The target is a DUF1636 domain-containing protein from Alphaproteobacteria.

Target sequence: MATTLHVCTTCRGTAAAPLAEEAGPRPGELLAHALSALPVPEGVTVVPVECLSACTQGCAVALSGPGKWSYVYGRLDPRDADTILTGAAQFEAAEKGLIPWRERPEIFRKQCLARIPPQIVPSQE

Starting nanobody, numbered sequentially along the chain: QLQLVESGGGLVQAGGSMRLSCAASRNIRYYVHGWHRQAPGKQRELVAKITIFRTDYADSVKGRFTISRDNTKNTVYLQMNSLKVEDTAVYYCAALDVTTLREYWGQGTQVTVSS

All structures and binding effects here are computed estimates that await experimental confirmation.

## Variant 1: Y30L and V98A

The binder's Tyr30, in CDR1, lay against target Ala37 and Leu38, while Val98, in CDR3, touched target His33 and Ala34. With Y30L and V98A applied, contact with the target was predicted to strengthen greatly, and this variant became the incumbent.

Both smaller residues kept those partners, and binder Tyr31 and Ile52 gained backbone hydrogen bonds to target His33. Less bulk may have let the loops settle against the target helix, though neither mutation can be credited alone.

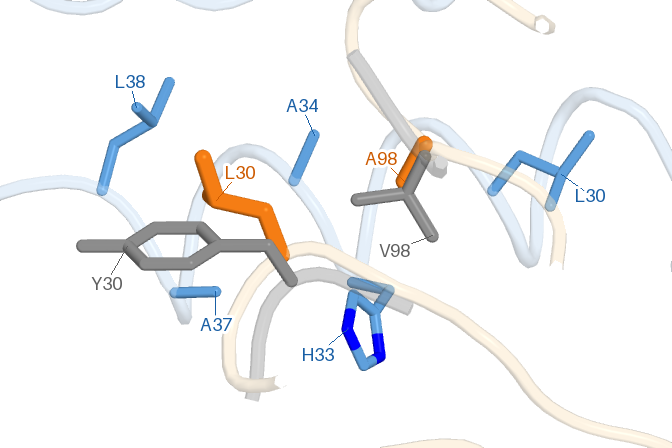
V98A and Y30L near target His33, Ala34, Ala37 and Leu38, with old side chains gray, new ones orange and target residues blue. The close-ups each come from a single predicted structure, whose polar contacts are dashed; the text goes by what most predictions agree on, which may be fewer bonds.

## Variant 2: A98K

A98K put lysine where the binder's Ala98 met target His33 and Ala34. The modelled interface was far less stable, and alanine stayed.

No reliable binding arrangement emerged. A long, charged side chain probably could not fit so close to the helix.

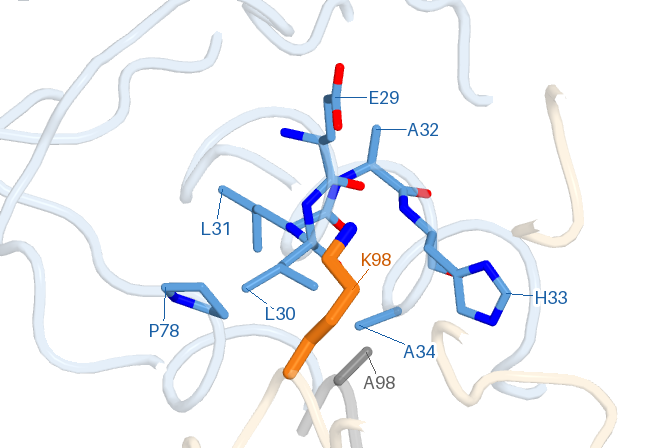
A98K laid onto the incumbent's pose, near target Leu30, His33 and Ala34.

## Variant 3: I52Y and A98L

The binder's Ile52, in CDR2, touched target His33, Ser36 and Ala37, and Ala98 touched His33 and Ala34. When I52Y and A98L entered the incumbent, predicted binding declined sharply, and both were dropped.

The complex could not be modelled with confidence. Both mutations added bulk against the same helix, so either could have caused crowding.

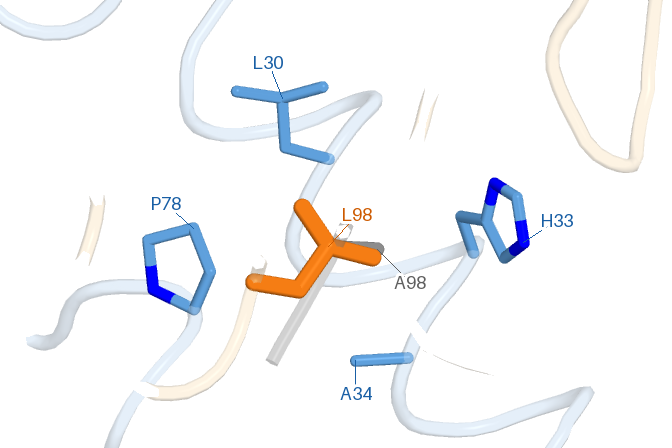
A98L near target Leu30, His33, Ala34 and Pro78.

## Variant 4: K49Y

The binder's Lys49, in CDR2, hydrogen-bonded to the backbone of target Ala23 and Gly24, rested on Gly24 and Pro25, and formed a salt bridge with Glu29. With K49Y, contact with the target was expected to strengthen, giving a new incumbent.

Tyr49 lay against Gly24, Pro25 and Glu29 and hydrogen-bonded to Glu29. A close approach between like charges, binder Asp56 and target Glu29, also disappeared. That relief and the ring's broad surface may have outweighed the lost salt bridge and backbone bonds.

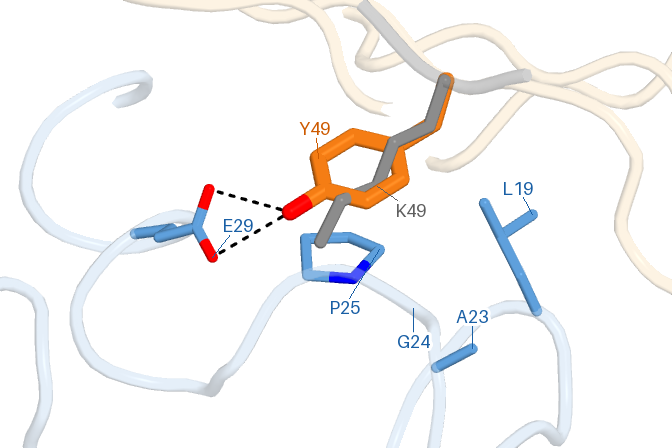
K49Y near target Ala23, Gly24, Pro25 and Glu29.

## Variant 5: Y49K and A98V

Y49K removed the binder's tyrosine from target Gly24, Pro25 and Glu29, while A98V enlarged the residue facing His33 and Ala34. The computed interface was much less stable, so the incumbent stood.

Lys49 regained its bonds to the target backbone but not its salt bridge. Val98 kept alanine's partners, yet binder Tyr31 and Ile52 lost their backbone hydrogen bonds to target His33. The loss exceeded the earlier gain from K49Y, suggesting that valine also carried a cost in this setting.

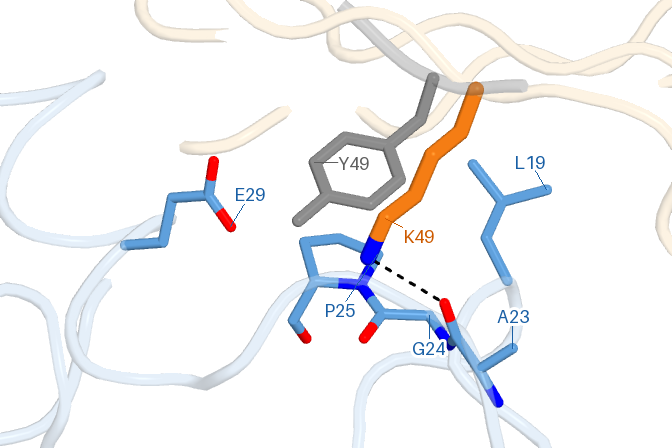
Y49K near target Ala23, Gly24, Pro25 and Glu29.

## Variant 6: R29W and I52H

The binder's Arg29, in CDR1, hydrogen-bonded to target His33 and Ala37, and Ile52 lay along His33, Ser36 and Ala37. When R29W and I52H were introduced, predicted binding held roughly steady, and neither was kept.

Trp29 retained the Ala37 contacts, and His52 added a hydrogen bond to target Ser36. Binder Leu30 gained a backbone bond to target His33 but left Ala37 and Leu38, so gains and losses may have cancelled.

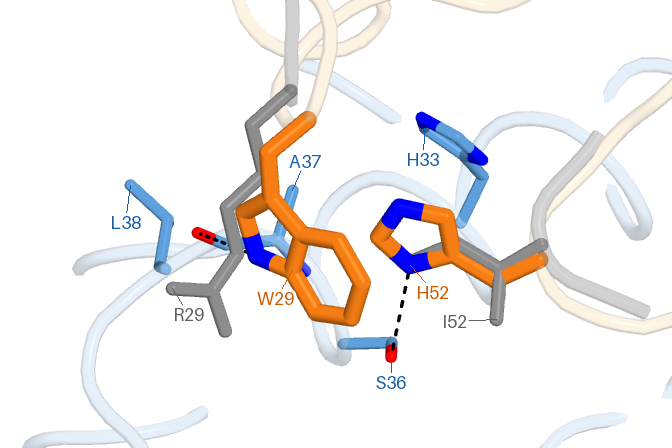
I52H and R29W near target His33, Ser36, Ala37 and Leu38.

## Variant 7: L30W and L101F

The binder's Leu30 touched target Ala37 and Leu38, and Leu101, in CDR3, touched Pro78 and Arg79. With L30W and L101F, contact with the target was predicted to weaken, and both leucines stayed.

The aromatic rings kept those partners, and Phe101 also reached target Ala17 and Pro18. However, binder Arg29 lost target Ala37, and Ala98 lost target His33. The larger side chains may have made their contacts by displacing neighbors.

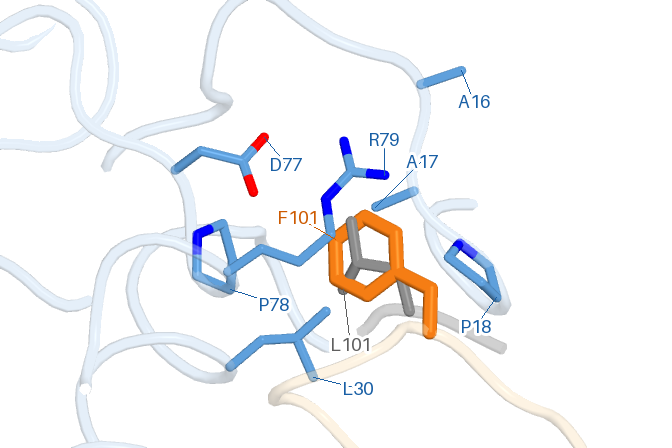
L101F near target Ala17, Pro18, Pro78 and Arg79.

## Variant 8: V32A, T55P and A98V

The binder's Val32, in CDR1, touched target Leu30 and His33, and Ala98 met His33 and Ala34. Thr55, in CDR2, had no lasting target partner. After V32A, T55P and A98V, the modelled interface was plausibly more stable, and all three were carried forward.

Ala32 only grazed the target, Pro55 stayed clear, and Val98 kept alanine's partners. Binder Thr51 gained contact with target Pro25 and a hydrogen bond to Glu29, while Tyr49 released Glu29. Shrinking position 32 may have made room for valine at 98, or proline may have steadied CDR2, but these effects were not separated.

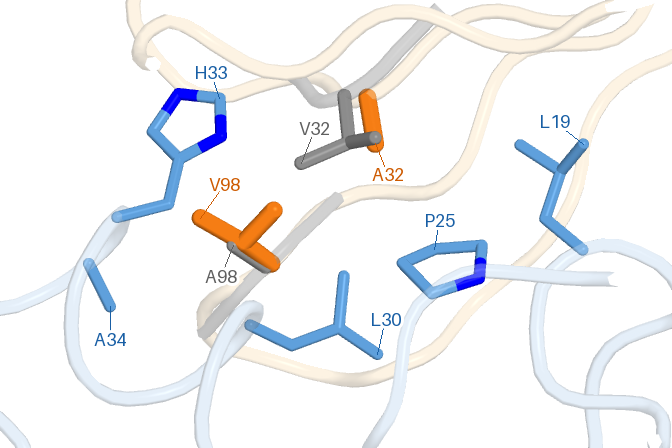
A98V and V32A near target Leu19, Leu30, His33 and Ala34.

## Variant 9: A32H, Y49I and V98F

The binder's Ala32 brushed target Leu19, Leu30 and His33, Tyr49 covered Gly24 and Pro25, and Val98 met His33 and Ala34. When A32H, Y49I and V98F were introduced, predicted binding fell steeply, leaving the incumbent in place.

There was no trustworthy structure to inspect. Rings at 32 and 98 could have crowded the helix, and losing the tyrosine may have added to the cost.

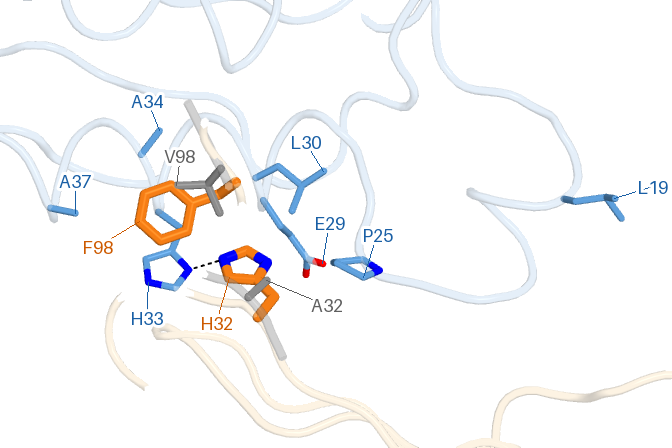
V98F and A32H near target Leu19, Leu30, His33 and Ala34.

## Variant 10: L96W

The binder's Leu96, in CDR3, sat against target Leu19 and Leu30. With L96W, contact with the target was expected to weaken, so leucine remained.

Trp96 left both target leucines for Pro25. Binder Thr51 lost Pro25 and Glu29, although Tyr49 regained Glu29. The indole was probably too large for the hydrophobic patch that leucine fitted.

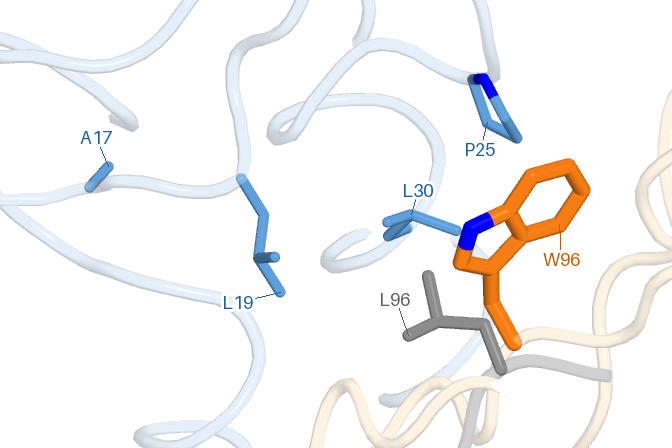
L96W near target Leu19, Pro25 and Leu30.

## Variant 11: Y31R and H33D

In CDR1, the binder's Tyr31 skimmed target His33, and the binder's own His33 skimmed target Leu19. After Y31R and H33D, the computed interface was plausibly less stable, and the pair was dropped.

Arg31 remained marginal, Asp33 had no persistent partner, and binder Thr51 lost target Pro25. These small changes do not readily explain the decline.

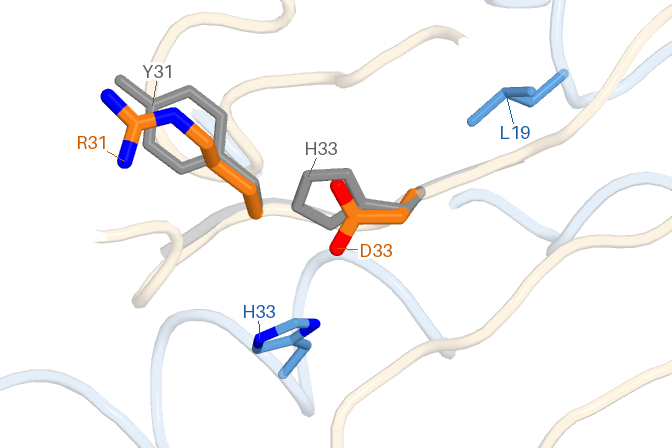
Binder mutations Y31R and H33D near target Leu19 and His33.

## Variant 12: R29I

The binder's Arg29 leaned on target Ala37 and hydrogen-bonded to its backbone, while its own backbone bonded to target His33. When R29I was introduced, predicted binding hardly changed, and the incumbent kept arginine.

Ile29 retained only the backbone bond. As with tryptophan earlier, this suggested that the arginine side chain contributed little.

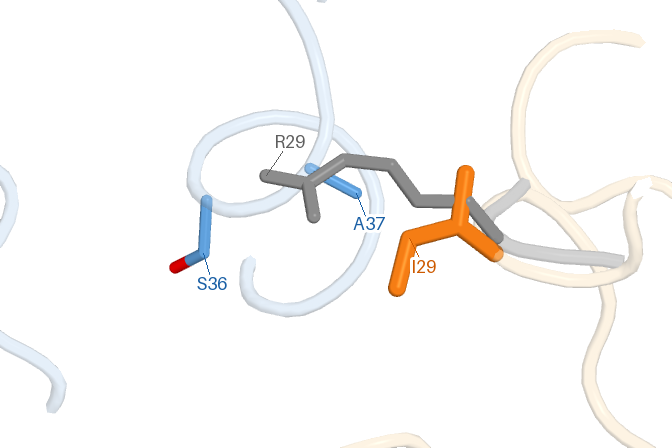
R29I near target Ser36 and Ala37.

## Variant 13: F53L

The binder's Phe53, in CDR2, rested against target Ala32, His33 and Pro48. With F53L, contact with the target was predicted to persist at about the same strength, and phenylalanine stayed.

Leu53 touched target Glu29 and Pro48, and binder Tyr49 regained its hydrogen bond to Glu29. A smaller hydrophobic group apparently sufficed here.

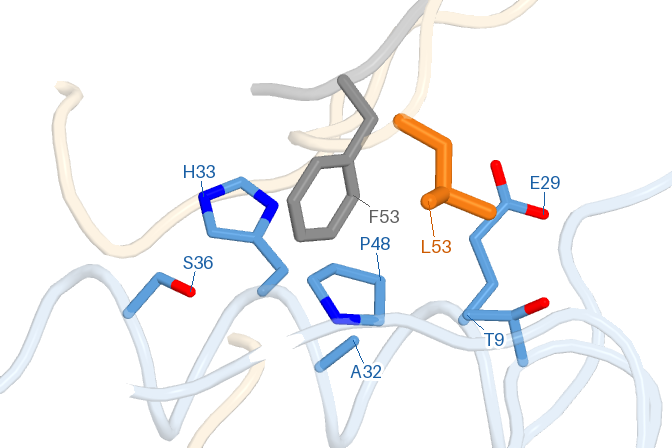
F53L near target Glu29, Ala32, His33 and Pro48.

## Variant 14: L30F, T99F and L101W

The binder's Leu30 touched target Ala37 and Leu38, Thr99 in CDR3 touched Leu38, and Leu101 touched Pro78 and Arg79. After L30F, T99F and L101W, the modelled interface was far less stable, and none was retained.

Phe30 lost target Leu38, while Phe99 added Ala34 and Ala81. Trp101 lost Arg79 but spread to target Ala17, Pro27 and Leu30. The wider contacts do not explain so large a loss, though the rings together may have strained the fit.

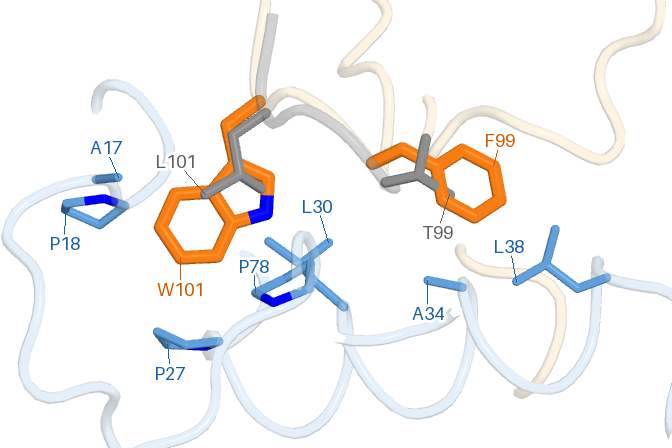
L101W and T99F near target Ala17, Leu30, Ala34, Leu38 and Pro78.

## Variant 15: F53N, L96I and L101G

The binder's Phe53 met target Ala32, His33 and Pro48, Leu96 met target Leu19 and Leu30, and Leu101 met Pro78 and Arg79. When F53N, L96I and L101G were introduced, predicted binding declined, and the incumbent stood.

Asn53 made only glancing contacts, Ile96 lost Leu19, and Gly101 no longer engaged the target. Lost hydrophobic packing was the likely cause, although each mutation's share is unknown.

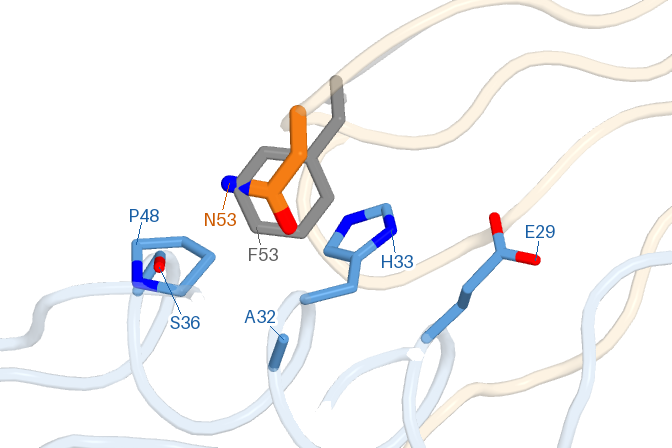
F53N near target Glu29, Ala32, His33, Ser36 and Pro48.

## Variant 16: R54K

The binder's Arg54, in CDR2, formed a salt bridge with target Glu29. With R54K, contact with the target was expected to remain about as strong, and arginine was kept.

Lys54 scarcely reached Glu29, and binder Thr51 traded target Pro25 for His33. Either a nearby positive charge was enough or the bridge may have added little.

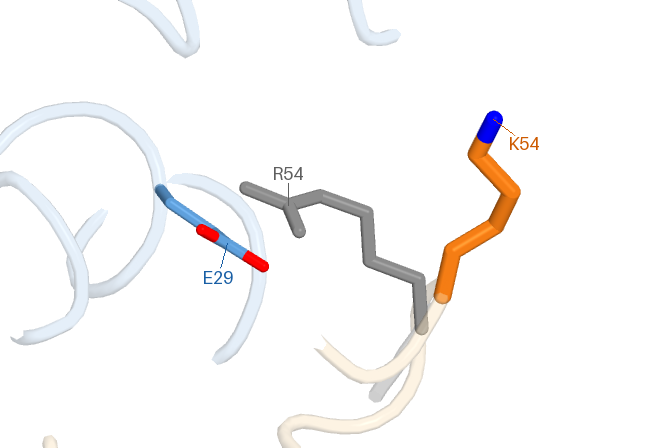
R54K near target Glu29.

## What this target wants from a binder

Variant 8 was the best overall, with predicted binding far better than the start. It carried Y30L, V32A, K49Y and T55P, and position 98 had returned to valine.

Final sequence: QLQLVESGGGLVQAGGSMRLSCAASRNIRLYAHGWHRQAPGKQRELVAYITIFRPDYADSVKGRFTISRDNTKNTVYLQMNSLKVEDTAVYYCAALDVTTLREYWGQGTQVTVSS

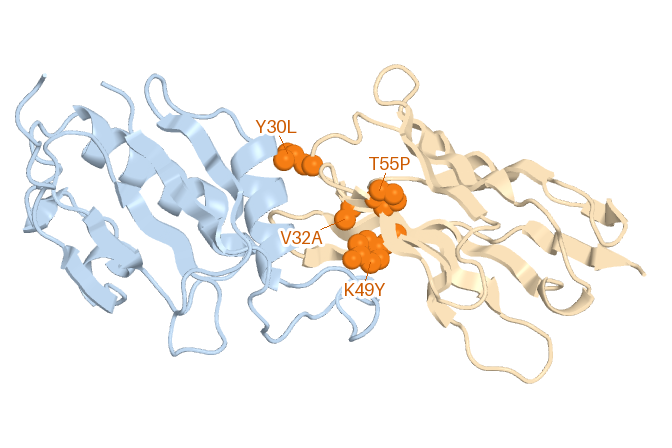
The final complex, with the target pale blue, the binder pale orange and side chains that differ from the start as orange spheres.

The predictions favored compact side chains against the target helix from Glu29 to Ala37. Binder position 98 suited alanine or valine, with valine faring best alongside Ala32 and Pro55. Leucine was favored at binder position 30 against target Ala37 and Leu38, at 96 against target Leu19 and Leu30, and at 101 against Pro78 and Arg79.

In CDR2, the predictions preferred tyrosine to lysine at 49, over target Gly24 and Pro25, the only gain traced to a single mutation. Binder Thr51 and Arg54 supplied polar partners for target Glu29, while Ile52 and Phe53 lay against target His33. Isoleucine at 29, leucine at 53 and lysine at 54 were tolerated without clear benefit.

The predictions disfavored lysine at 98 and tryptophan at 96. Combined mutations also argued, less specifically, against bulk at 32 and 98, aromatic rings at 30, 99 and 101, charges at binder 31 and 33, and stripping the hydrophobic side chains from 53 and 101.